The nanobody covers a patch of the Tobe domain protein from Microscilla where a strand lies near the end of a helix and the loop and strand that follow it. This surface mixes small aliphatic side chains with glutamines, a glutamate and accessible backbone groups.

Target sequence: MNQLTGNITSINSQAHLSLVQVLVAQHTLQVLLIDTPQTAEYLQTGQNIELLFKETEVLLALAPLSGNISVPNQLPCTVQAIVEDTLLSKVSLDFAGYRITSVVTTPALQQMQLALGQQVVAMVKANEIMLAS

Starting nanobody: QVQLQESGGGLVQPGGSLRLSCAASGRTISSYPMSWFRQAPGKEREFVAVARAGGGEAFYADSVQGRFTVSRDDAKNTVYLQMNSLKPEDTAVYYCAIQILTPGREYTNYWGQGTQVTVSA

Computed backbone of the complex, before any changes:
């Protein structure tokens, strides 16, 4: 489970759905929740919050795809470590001083032939991020 | 045990070109990604380029994209870095690296000794 700490800067709600912007270091992340400020006390602008997301939900790309893919969270990272195993492989990344882990299939990792120290983009869908107070 | 020896560095004027070579011994490089890194004085070593095995596309750091070209000659056990349109910011010691994987363990870079590139008027 990856964990980041940030501050809620914007909340746009309709019905039971909220689109939340969270500032983490100098990067703004989008989080989509089935919750509202009326149903969740933590959901307030200015609130310090933890962002949680599964390692298996972290995609890796060699270049930003911002206009060409519907993933709003595109995090510039540096590859810190790679552990290849039989079916699954772990890629440890540095994002603004945070450690993020991506779990990918070993054949997918092998195709990428990532280098230690290489810059990559980590991607996470807005609905795959959970907020915890 | 693999040994890497870089060569081809030197002094060049801005806008000039250099070609670096990295000769490997003790291990064939054909199945491994081969990378170039550089380290300027007072800075950490940074990624420059990777020549992927099996004819895969090369990948470059943004700062050198379009100016540098990495290539490999697996028959000669050698990797090259063609550096064009050189800038003072490219001044650094350039290192070749072979990335060795061991199943269940972290990937490890084995480094050459480096070759100095100096770009100045």
């Amino acid at each position: 489970m990856n964990q980041l700490t940030g501050n809620i800067t914007s909340i746009n709600s309709q019905a039971h759905l909220s689109l939340v912007q969270v500032l983490v270091a100098q990067h703004t992340l989008q989080v989509l929740l089935i919750d509202t400020p009326q149903t969740a006390e933590y959901l307030q602008t200015g609130q310090n919050i933890e962002l949680l997301f599964k390692e298996t939900e972290v995609l890796l790309a060699l270049a930003p795809l911002s206009g060409n893919i519907s993933v709003p969270n595109q995090l510039p990272c540096t590859v810190q470590a790679i552990v290849e195993d039989t079916l699954l492989s772990k890629v440890s990344l540095d994002f603004a001083g945070y450690r993020i882990t991506s779990v990918v299939t070993t054949p997918a990792l092998q195709q990428m032939q990532l280098a230690l120290g290489q810059q990559v983009v980590a991607m996470v869908k807005a609905n795959e991020i959970m907020l915890a107070s | 045990q693999v040994q890497l020896q870089e060569s081809g560095g030197g002094l060049v004027q801005p806008g000039g070109s250099l070609r670096l070579s990295c000769a490997a011994s003790g291990r064939t490089i054909s199945s491994y990604p081969m990378s170039w890194f550089r380290q300027a004085p007072g800075k950490e070593r940074e990624f420059v380029a990777v020549a992927r095995a099996g004819g895969g596309e090369a990948f470059y750091a943004d700062s050198v994209q379009g100016r540098f070209t990495v290539s490999r000659d697996d028959a000669k056990n050698t990797v090259y870095l063609q550096m064009n349109s050189l800038k003072p910011e490219d001044t650094a010691v350039y290192y070749c690296a072979i990335q060795i994987l061991t199943p269940g363990r972290e990937y490890t870079n084995y480094w050459g000794q480096g070759t100095q590139v100096t770009v100045s008027a």

Numbering is sequential along each chain and follows no antibody scheme. All structures and outcomes here are computed, and none has been confirmed by experiment.

In the starting design, CDR3 runs along the target strand, with backbone hydrogen bonds from binder G104 to target E84 and from binder Y107 to target I82. Binder Q99 hydrogen-bonds to the backbone of target L114 and L116. From CDR2, R52 and A53 engage the target's Q111 to Q113 stretch, while framework residues F37 and F47 cover target G117. Every mutation below is in the binder, and each design is compared with the working design, the best one up to that point.

N109L makes predicted binding much stronger. This CDR3 position rests against target L116 both before and after, but leucine replaces a polar amide with a hydrocarbon surface, probably a better match for a leucine partner. The loop also adjusts: the backbone hydrogen bond to target E84 passes from binder G104 to R105, and binder L101 and R105 settle against target E84 and D85, respectively. The mutation enters the working design.

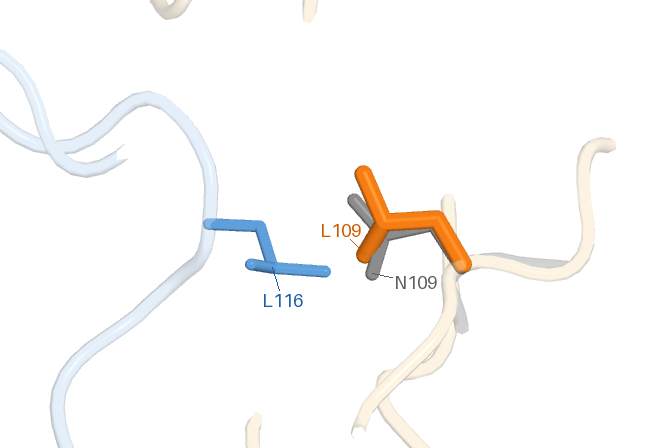
N109L beside target L116, with the old side chain in gray, the new one in orange and the target in blue. Dashes in these pictures mark polar contacts in a single prediction; the text follows the consensus of the predictions, so the two can differ.

With P33L+L101P, predicted affinity is higher. In CDR1, P33 only grazes target Q113, whereas L33 lies against both Q113 and A115. In CDR3, P101 gives up the leucine's contact with target E84. The backbone bond to E84 returns to binder G104, and binder R105 loses a salt bridge to target D85. The added CDR1 packing is a plausible source of the gain, though neither mutation is tested alone. Both are carried forward.

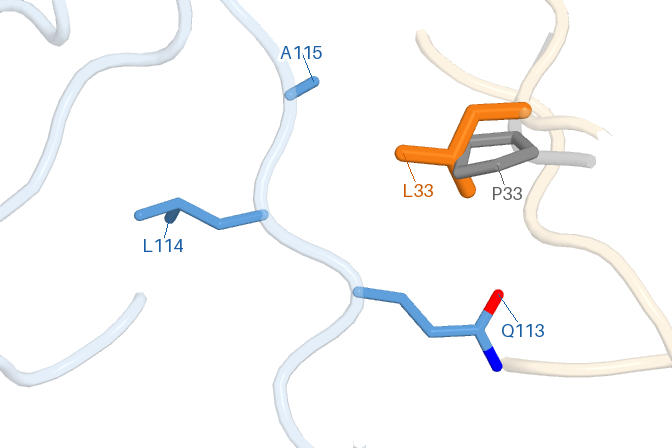
P33L with target Q113, L114 and A115.

P103M leaves predicted binding about the same. The CDR3 proline hardly reaches target E84, while methionine lies along E84 and D85. A nonpolar chain may gain little from these acidic neighbors, and the working design keeps P103.

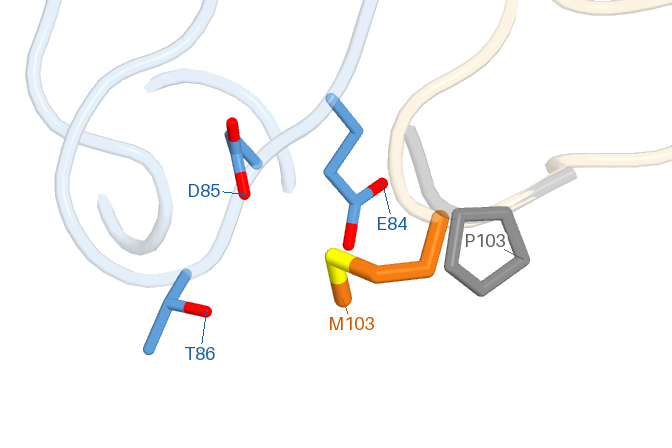
P103M with target E84, D85 and T86.

Predicted affinity is much lower for F59R+Y107W. In CDR2, R59 retains the phenylalanine's contact with target L62, reaches Q118 and hydrogen-bonds to the backbone of target A63. In CDR3, W107 preserves the hydrogen bonds to target I82 and E84 but touches the target's L109 in place of L116. These contacts do not explain so large a loss. Either the new charge or the bulkier ring could be responsible, and both are dropped.

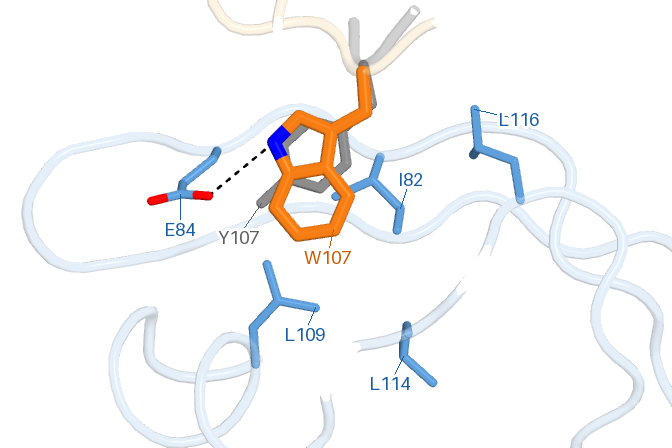
Y107W among target I82, E84, L109, L114 and L116.

M34A+R52Y gives weaker predicted binding. CDR1 position 34 has no lasting contact with the target as either residue. In CDR2, R52 hydrogen-bonds to the backbone of target Q111 and M112, a natural role for arginine where a helix ends in free carbonyls. Tyrosine stays against target Q113 but trades those bonds for one to Q118, and binder A53 loses its backbone bond to Q113. That may account for the decline, although removing methionine could also disturb the nanobody's core. Neither mutation is kept.

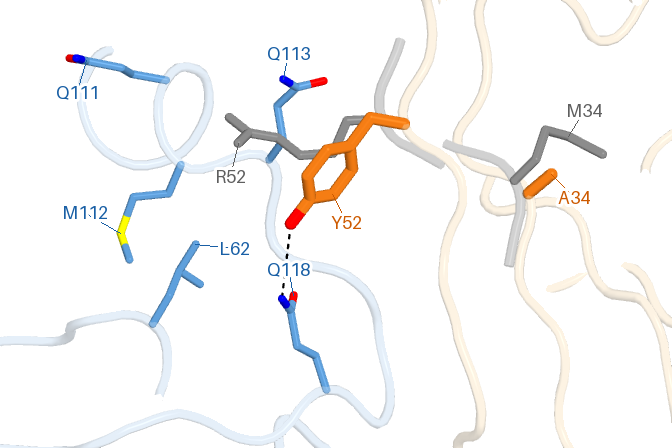
R52Y and M34A with target L62, Q111, M112, Q113 and Q118.

For S35F+L109W, predicted binding is much weaker. In the working design, S35 in CDR1 just brushes target A115, and binder L109 sits against target L116. The mutant cannot be placed reliably on the target, so its contacts are unknown. Two large rings may crowd this loop, but their effects cannot be separated, and the pair is discarded.

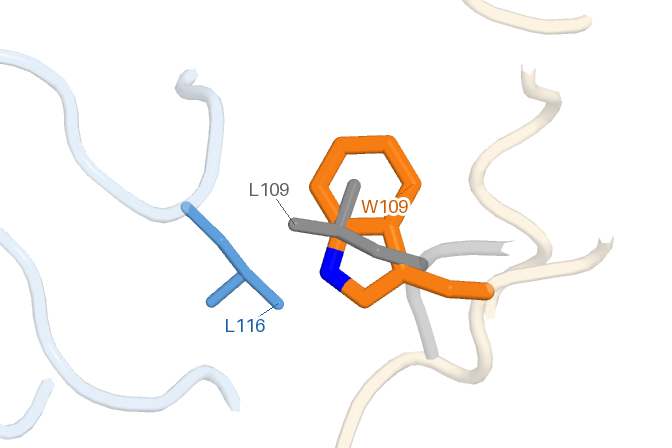
Binder mutation L109W beside target L116.

P103Q+G104F has little effect on predicted affinity. Within CDR3, Q103 stays at the fringe of target E84 and D85. F104 keeps the glycine's backbone bond to E84 and adds side-chain contact with D85. That bond evidently does not require glycine, but the working design stays as it is.

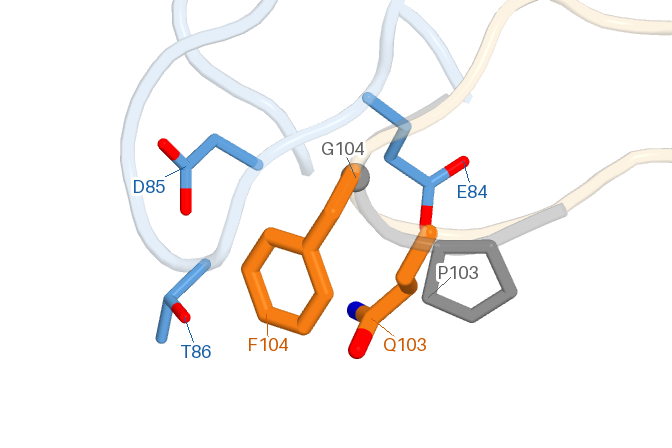
G104F and P103Q with target E84, D85 and T86.

Predicted binding holds roughly steady with V50P+Y107L. In CDR2, proline gives up the valine's contact with target A115, which binder F47 now touches. L107 loses the tyrosine's packing and hydrogen bond with target E84, yet retains the backbone bond to I82 and contact with I82 and L116. An aromatic ring seems dispensable here, at least in this pairing. Neither mutation is adopted.

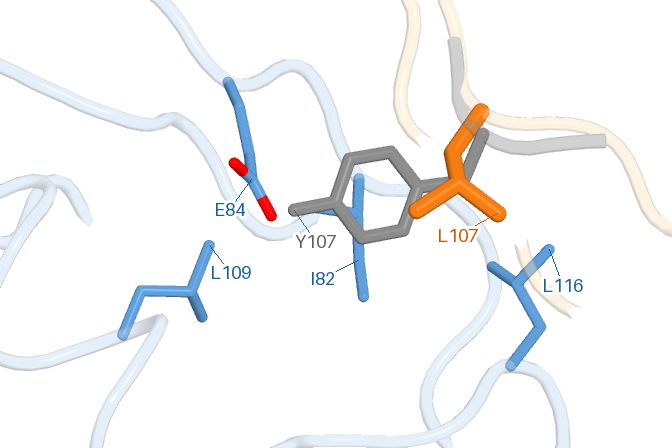
Y107L with target I82, E84, L109 and L116.

Y107F leaves predicted affinity essentially unchanged. Removing the hydroxyl removes the hydrogen bond to target E84, and contact with target L116 also goes. The ring still lies on I82 and E84, and the backbone bond to I82 persists. This suggests that the hydroxyl contributes little, and Y107 remains.

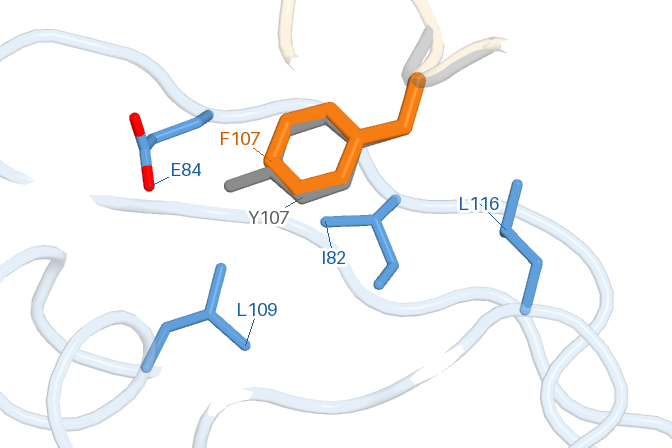
Y107F with target I82, E84, L109 and L116.

With S35L, predicted binding is about as strong as before. Leucine turns the serine's glancing touch on target A115 into proper packing. CDR1 therefore appears to have room here for a medium-sized aliphatic side chain, but filling it brings no clear benefit, and serine stays.

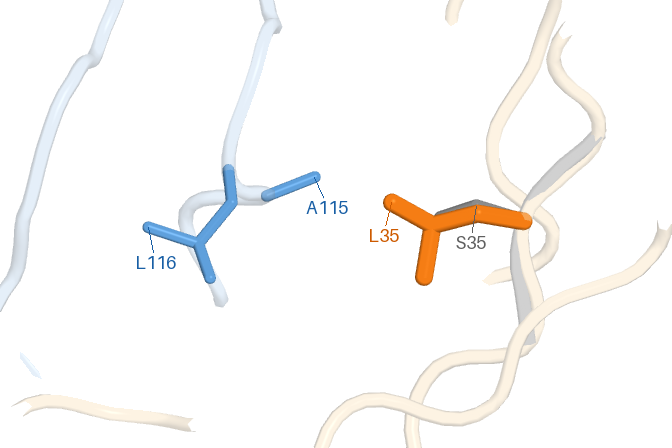
S35L next to target A115 and L116.

Q99W sharply lowers predicted affinity. This CDR3 glutamine hydrogen-bonds to the backbone of target L114 and L116 while nestling against A115 and L116. With tryptophan, no dependable arrangement of the complex emerges. An amide can both donate and accept hydrogen bonds, whereas the much larger indole only donates, so lost bonding and crowding are both likely causes. Q99 is retained.

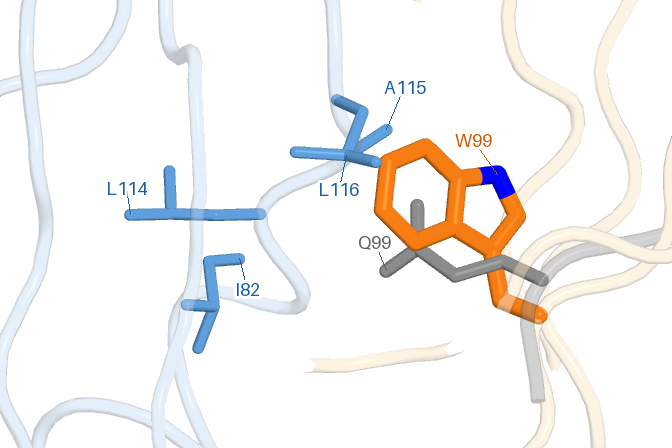
Q99W with target I82, L114, A115 and L116.

Predicted binding is stronger with A53Y+G56A. Both mutations are in CDR2, near target Q113. Y53 keeps the alanine's backbone hydrogen bond to Q113 and adds packing against it, while A56 makes a faint contact where glycine had no steady one. Elsewhere, binder E106 and Y107 release target A81 and L116, respectively. A ring lying against the glutamine could explain the gain, but the alanine may also help shape the loop. Both join the working design.

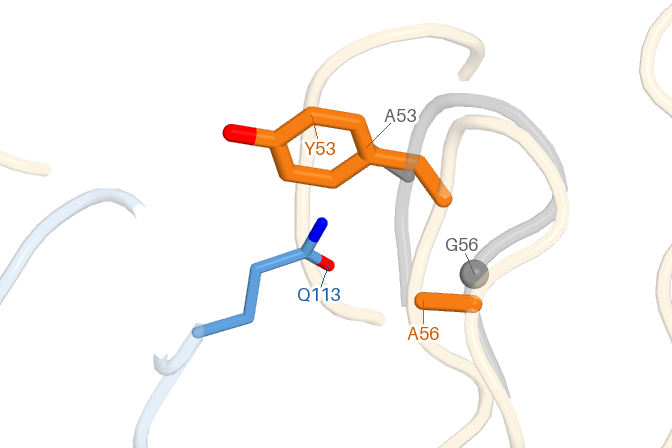
A53Y and G56A around target Q113.

A56L+R105I makes no appreciable difference to predicted affinity. L56 in CDR2 presses more fully against target Q113 than alanine does. In CDR3, I105 only skims target I82, V83 and E84, as the arginine does. More contact with Q113 does not seem to be automatically useful, and the pair is set aside.

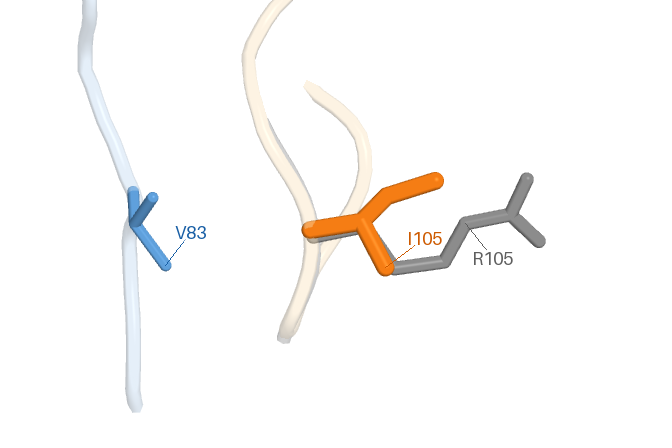
R105I near target V83.

Y53H yields similar predicted binding. Histidine preserves both the backbone hydrogen bond to target Q113 and the packing against it. A smaller, more polar ring apparently does the same job, and the working design continues with tyrosine.

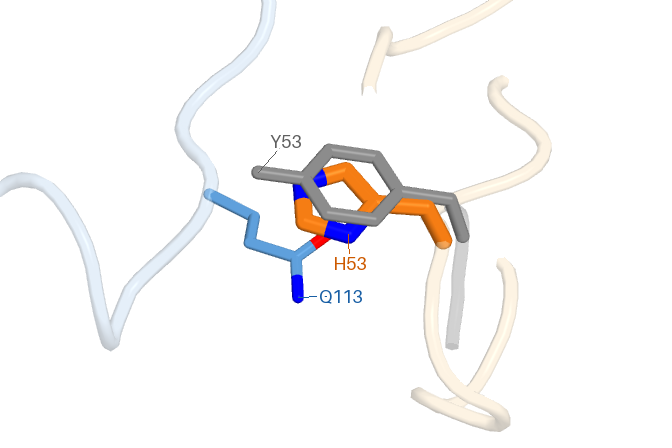
Y53H beside target Q113.

Predicted affinity hardly moves with A58S+T108K. CDR2 position 58 makes no consistent target contact as alanine or serine, and CDR3 position 108 only brushes target L116 as threonine or lysine. Both seem peripheral enough to tolerate these polar substitutions, which are not carried forward.

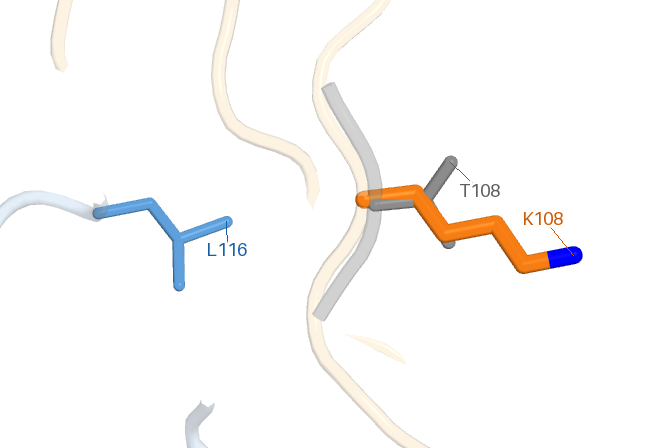
T108K near target L116.

L33Y makes predicted binding much weaker. Leucine contacts both target Q113 and A115, whereas tyrosine keeps only Q113. Binder Y53 also loses its backbone bond and packing with Q113, and regained CDR3 contacts with target A81 and L116 do not compensate. The larger CDR1 side chain probably displaces CDR2 from their shared partner, so L33 stays.

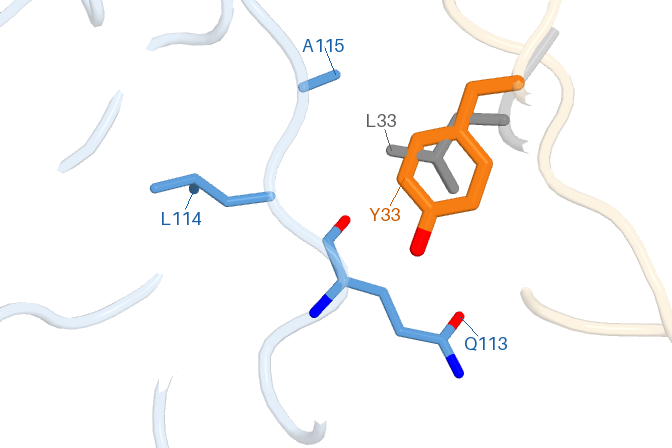
L33Y with target Q113, L114 and A115.

The best design overall is P33L+A53Y+G56A+L101P+N109L. Its predicted binding is much stronger than that of the starting nanobody, and its interface is modelled with confidence.

Final sequence: QVQLQESGGGLVQPGGSLRLSCAASGRTISSYLMSWFRQAPGKEREFVAVARYGGAEAFYADSVQGRFTVSRDDAKNTVYLQMNSLKPEDTAVYYCAIQIPTPGREYTLYWGQGTQVTVSA

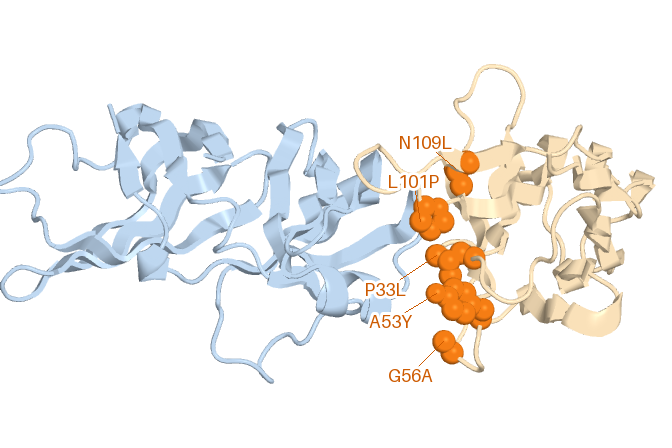
The whole final complex, with the target in pale blue, the binder in pale orange and side chains that differ from the start as orange spheres.

The predictions favor a binder that fits closely around the target's Q113 to L116 loop. Leucine at binder position 109, against target L116, is the clearest single gain. Leucine also suits position 33, where it spans target Q113 and A115, and either tyrosine or histidine suits position 53 beside Q113, though the gains at these two sites came with partner mutations. Glutamine at 99 and, less certainly, arginine at 52 are favored for bonding to the target backbone. Binder F37 and F47 cover target G117 in the best design, but alternatives there are untested.

Along the target strand, binder positions 104 and 107 provide backbone bonds to E84 and I82 that survive several side-chain changes, and extra contact with the acidic target residues E84 and D85 brings no clear predicted benefit. The predictions disfavor large aromatics close to the target loop, namely tyrosine at binder position 33, tryptophan at 99 and the S35F+L109W pair, as well as the combinations F59R+Y107W and M34A+R52Y. They favor moderately sized aliphatic side chains against target A115 and L116, with the hydrogen bonds to the surrounding backbone left intact.